# Minibinder variants against a death-on-curing family toxin

The target is a type II toxin-antitoxin system death-on-curing family toxin from Actinomycetes.

Target sequence: MVDYLDREDALTAVEAVLGRPPEIRDHGVLEAALHRPQAQWYGQDIYPDLDTKAAALLLALVGNGPLVEGSKRMGWIATRLFYVLNGRDLRMPHDEVRSLVTRIAAGEEDDVAVVAATLRRYVDAV

Starting binder: MKKYSPEAQEVQKAKDSFNAAMSEFQYAYKAALKEINPDFKPEDDDNWESNVADLDEIFQDFIIPVALFKRSVNRKFDKKIEELENQ

Modelled complex:
């Protein structure tokens, strides 16, 4: 059974990144992003494996920007936390992380399968 | 509209108080990190290269253990509220 982030998990990550309470631009966008990995259609998961669930989370947090400030770092740290909660370890080179989250934030990357394949290369990589 | 029983409302108040205290703990930790490493700039989205080692350390030493602890406690609060609402 997959262990999903809730609001308190996201707040732990973002408060640690910011060192202060986040200013939330859109509470609904935040809630939708956190629930996206468990979305279902006719009782079946839209995102069927851990990597596609993680990609959906990352795309929603970074692409839709629920915070006034820090959505890129929150999205990355939350995605790493999601893997940890499910017994995995995501470690990606810093420059590749920055490139990926920047393309997502700019709307230049929005494909769940492409992002999932990218993440998968660095999961459990030592 | 939340219409919890009085007993469940008291559990919710305790949960809220716990999470507020956890936020204050996180802020104190961050302030201490800035004193230890004055080049640490966690608020800057574009400053990943200068903070990479510190971000990894914060994730392993702080974010993971704090998240796991908060989850354990909050699940107990939520279970108790659910039990009280199903009486």

Nothing here is measured: all structures and effects on binding are a model's predictions.

## Helix 2 and the loop leading into it

With A67N, the binder is predicted to grip the target about the same. Ala67, in the binder's second helix, rests on target Leu81. Asparagine keeps that contact and reaches target Thr12, while binder Val66 lets go of it. The trade seems even, and the starting design remains the running best.

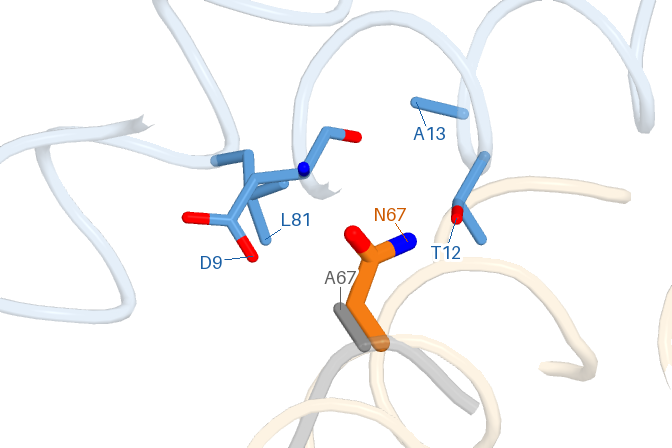
A67N beside target Thr12, Ala13 and Leu81, with the old side chain gray, the new one orange and target residues blue. In every panel, a dashed line is a polar contact in that particular model; the text goes by what most predictions agree on, which may be fewer bonds.

In terms of binding, D45N presumably puts the binder on par with the running best. The loop residue Asp45 forms a salt bridge with target Arg73, and asparagine substitutes a hydrogen bond. A neutral polar partner appears to suffice, but Asp45 stays.

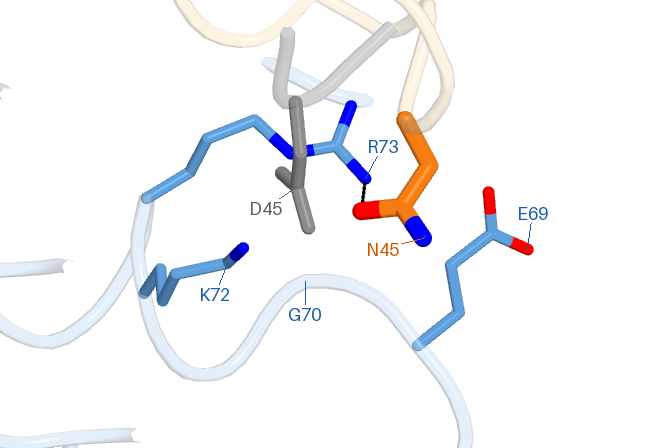
D45N near target Glu69, Lys72 and Arg73.

Taken alone, the F59W variant may well bind as tightly as the running best, by prediction. Phe59 of helix 2 lies against target Ile77, Arg80, Leu81 and Val84, a largely hydrophobic patch. Tryptophan covers the same patch except for Val84. The larger ring brings no evident benefit and is not kept.

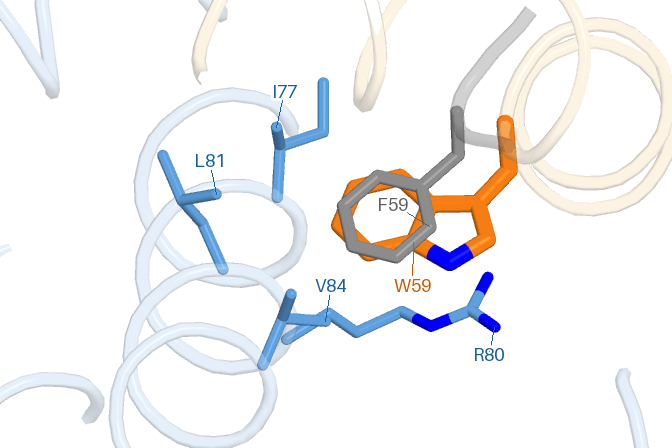
F59W against target Ile77, Arg80, Leu81 and Val84.

## Helix 1 and the loop

The model suggests that K30L with P42G leaves affinity higher than before. In helix 1, Lys30 hydrogen-bonds to the backbone of target Val17 and touches Gly19, whereas leucine settles against target Ala16 and Gly19. In the loop, glycine gives up the backbone hydrogen bond from Pro42 to target Arg73 and only grazes the surface. Leucine plausibly suits these small nonpolar neighbours, but neither replacement is isolated. Both enter the running best.

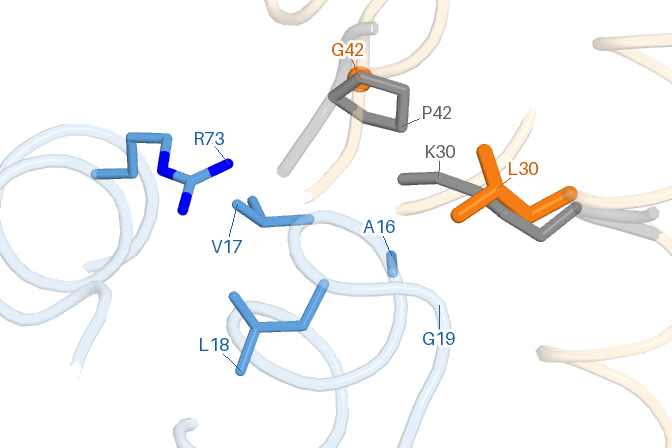
K30L and P42G with target Ala16, Val17, Leu18, Gly19 and Arg73.

## Along helix 2

With A67N and R71T, the binder is expected to hold the target about as well. Arg71, late in helix 2, forms salt bridges with target Asp3 and Asp9 and leans on Leu85; threonine merely packs against Asp3. Asn67 keeps target Leu81 but loses Thr12. Meanwhile binder Ser23 and Tyr27 trade target Glu15 for hydrogen bonds to Glu8, which may offset the lost bridges. Neither replacement is kept.

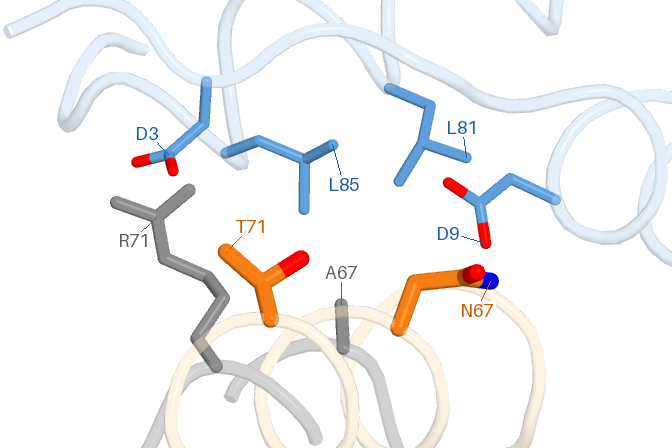
R71T and A67N near target Asp3, Asp9, Leu81 and Leu85, with the old binder laid onto the new pose.

In terms of predicted binding, V52I with F59P makes the binder inferior to the running best. Isoleucine loses the contact of Val52 with target His94, and proline abandons the hydrophobic patch under Phe59. Salt bridges from binder Glu49 to target Arg98 and binder Asp56 to target Arg80 also vanish. Proline is the likelier cause, since it removes the ring and tends to distort a helix, though the pair is not separated. Both are dropped.

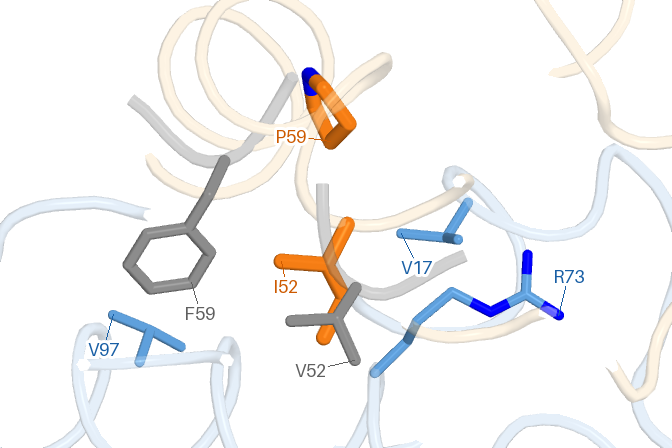
F59P and V52I near target Val17, Arg73 and Val97, with the old binder laid onto the new pose.

The variant with L55R and I63A may well bind less tightly than the running best, according to the model. Leu55 nestles against target Val17, Arg73 and Ile77, while arginine finds no stable partner. Ala63 still touches target Ala16 and Ile77, but with less side chain than isoleucine. A positive charge near target Arg73 and thinner hydrophobic packing could each contribute. The running best stands.

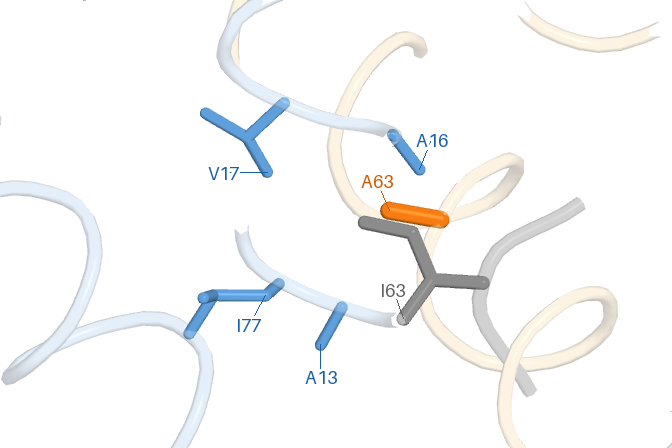
I63A beside target Ala13, Ala16, Val17 and Ile77.

## The loop and positions near target Arg73, His94 and Leu81

The model suggests that G42P with E57D raises affinity. Restoring proline recovers the backbone hydrogen bond to target Arg73, and binder Glu43 gains a backbone-to-backbone bond with target Val17. Position 57, in helix 2, makes no lasting target contact with either acid. A stiffer loop is a reasonable explanation, but an indirect effect of Asp57 cannot be excluded. Both are carried forward with Leu30.

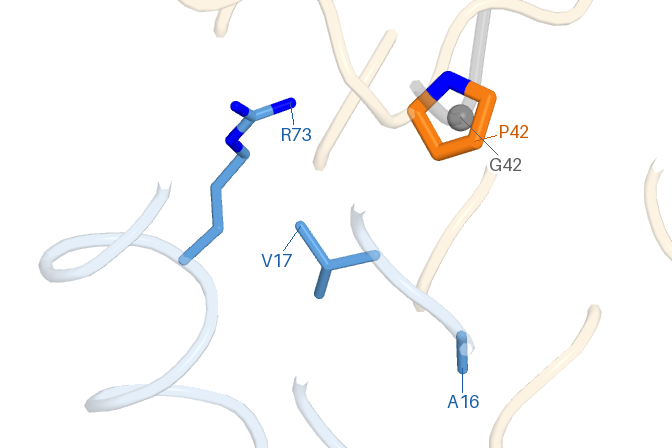
G42P near target Ala16, Val17 and Arg73.

With D45E and A67N, the binder is computed to grip the target worse. The longer glutamate leaves target Arg73 for a salt bridge with Lys72 and a hydrogen bond to the backbone of Gly70. Asn67 touches target Thr12 and Leu81 just as alanine does, while binder Ser23 loses its bond to target Glu15. Since A67N was neutral earlier, the loss may reflect the departure from Arg73 or the combination. Neither is kept.

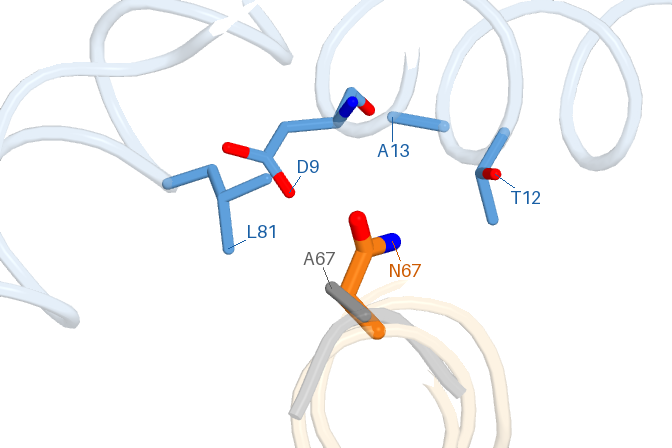
A67N with target Asp9, Thr12, Ala13 and Leu81.

For binding, A53K with A67N presumably leaves the binder level with the running best. Ala53 of helix 2 only brushes target His94, and lysine reaches far enough to pack on it. Asn67 adds target Ala13, but binder Glu43 loses its backbone bond with target Val17. The extra contacts bring no net predicted gain, so both alanines stay.

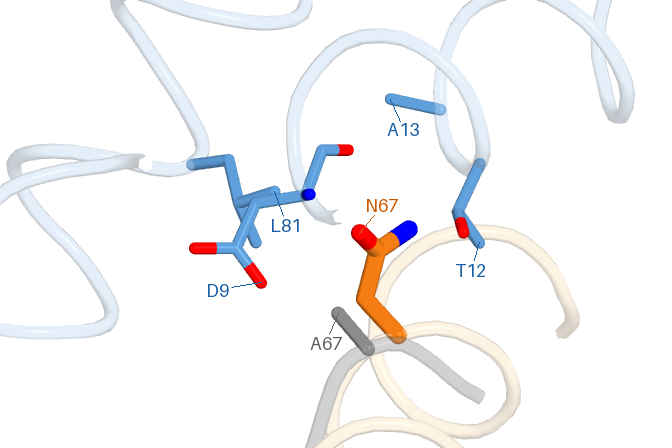
A67N among target Thr12, Ala13 and Leu81.

## Margins of the interface

The variant carrying F25L and N51I is predicted to bind less tightly than the running best. Position 25, in helix 1, has no steady hold on the target either way, and isoleucine at 51, in helix 2, loses only a faint contact with target Arg73. These contacts do not explain the result. Elsewhere binder Tyr27 loses a hydrogen bond to target Glu15 and binder Leu30 leaves target Ala16, so helix 1 may be disturbed indirectly. Both replacements are discarded.

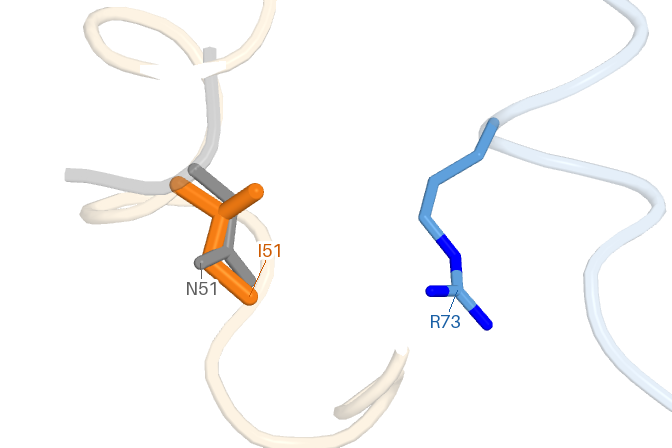
N51I near target Arg73.

## Facing the target's N-terminus

The model suggests that R71N leaves affinity higher than before. Asparagine gives up the salt bridges to target Asp3 and Asp9, packs on Asp3 and hydrogen-bonds to the backbone of target Tyr4. The binder also shifts on the target: its Ser23 now meets target Glu8, its Gln26 bonds to Asp9, and its Tyr27 rests on Thr12. Threonine here, alongside A67N, gave no gain, so removing arginine is probably not enough. The backbone bond and the new pose may be what matter. Asn71 joins the running best.

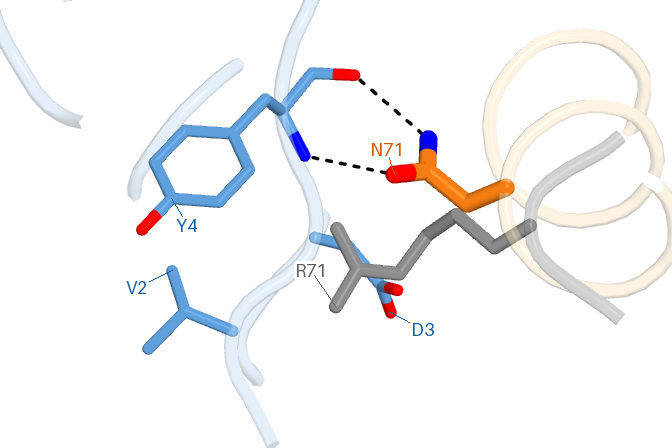
R71N beside target Val2, Asp3 and Tyr4, with the old binder laid onto the new pose.

## Helix 1, the loop and helix 2 in the shifted pose

With S17A, the predicted grip is about the same. This helix 1 position has no persistent target contact as serine or alanine, and only small changes appear in the binder's loop. Ser17 stays.

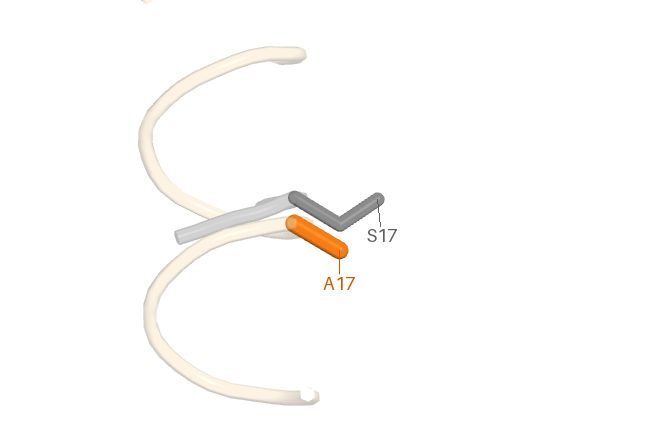
S17A, with no target residue close enough to be drawn.

In terms of binding, D45E with A53K presumably makes the binder a match for the running best. This time glutamate preserves the salt bridge with target Arg73. Lys53 hydrogen-bonds to target Arg80 through its own backbone, an interaction that needs no lysine side chain. Neither replacement is adopted.

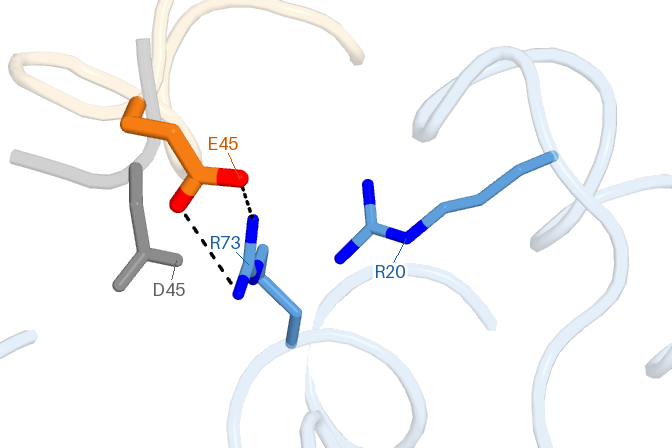
D45E near target Arg20 and Arg73.

Taken alone, D45E may well bind as tightly as the running best, the model indicates. Glutamate now scarcely reaches target Arg73, and the salt bridge is gone at no apparent cost. That bridge seems dispensable in this pose, which also weakens it as an explanation for the earlier loss with D45E and A67N. Asp45 remains.

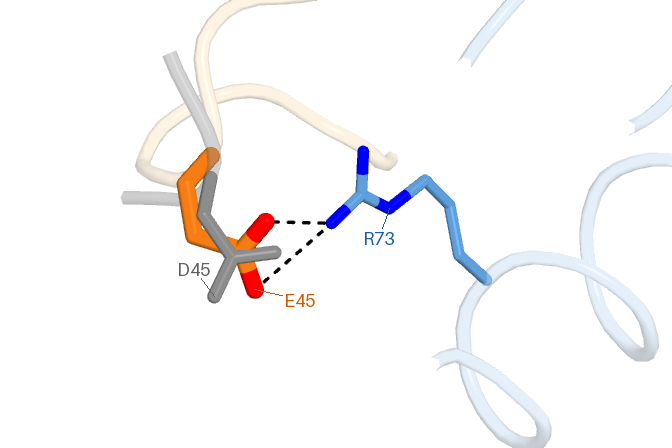
D45E beside target Arg73.

The model suggests that E49D with N71R lowers affinity. Early in helix 2, the shorter aspartate keeps the salt bridge to target Arg98 but loses the packing of Glu49 on His94 and Val97. Arg71 regains its bridges to target Asp3 and Asp9, forfeits the Tyr4 bond, and helix 1 returns to its earlier contacts. Undoing the favorable R71N probably accounts for much of the loss, though Asp49 may contribute. Both are dropped.

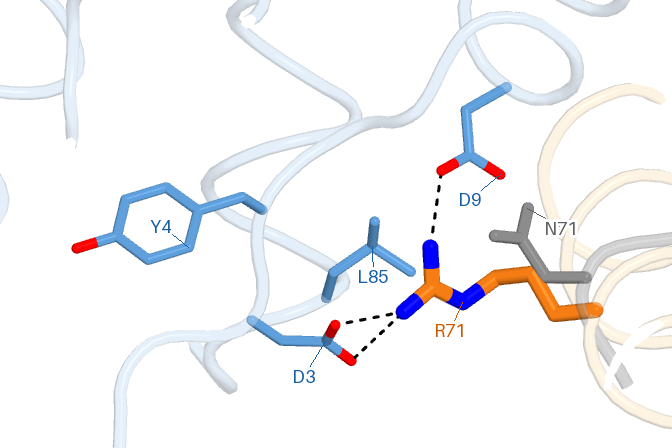
N71R near target Asp3, Tyr4, Asp9 and Leu85, with the old binder laid onto the new pose.

## The resulting design

The overall best carries K30L, E57D and R71N, with Pro42 restored. It is predicted to bind far better than the starting design, and its interface is modelled with confidence.

Final binder: MKKYSPEAQEVQKAKDSFNAAMSEFQYAYLAALKEINPDFKPEDDDNWESNVADLDDIFQDFIIPVALFKNSVNRKFDKKIEELENQ

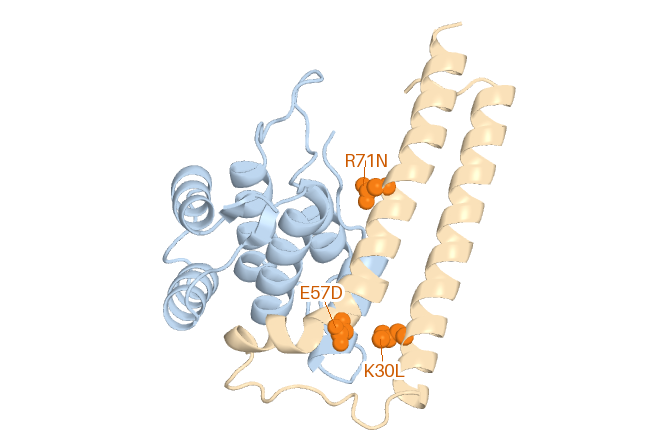
The whole final complex, with the target pale blue, the binder pale orange and side chains that differ from the start as orange spheres.

## What this target wants

The predictions favor a hydrophobic face on helix 2. Binder Leu55, Phe59, Ile63 and Ile64 together cover target Ala13, Val17, Leu81, Val84 and Leu85, while binder Trp48 lies against target Lys72, Arg73, Trp76, Val97 and Val101. Position 59 accepts either phenylalanine or tryptophan, and alanine suffices at 67.

Polar side chains are favored around that face. The clearest single preference is asparagine at 71, bonded to the backbone of target Tyr4, even over an arginine that makes salt bridges. Binder Lys70 and Arg75 still pair with the target's N-terminal aspartates, binder Lys34 with target Glu15, and binder Glu49 with target Arg98. Position 45, near target Arg73, tolerates aspartate or, as single replacements, asparagine and glutamate. Leu30, Pro42 and Asp57 belong to the favored design, although each was tested only in a pair.

The predictions argue against proline within helix 2, against charging or shrinking its hydrophobic face, and against assuming that Phe25 and Asn51 can be changed freely because they hardly touch the target. Each of these cautions rests on paired replacements. Extra contacts at 53 and 67 bring no predicted gain.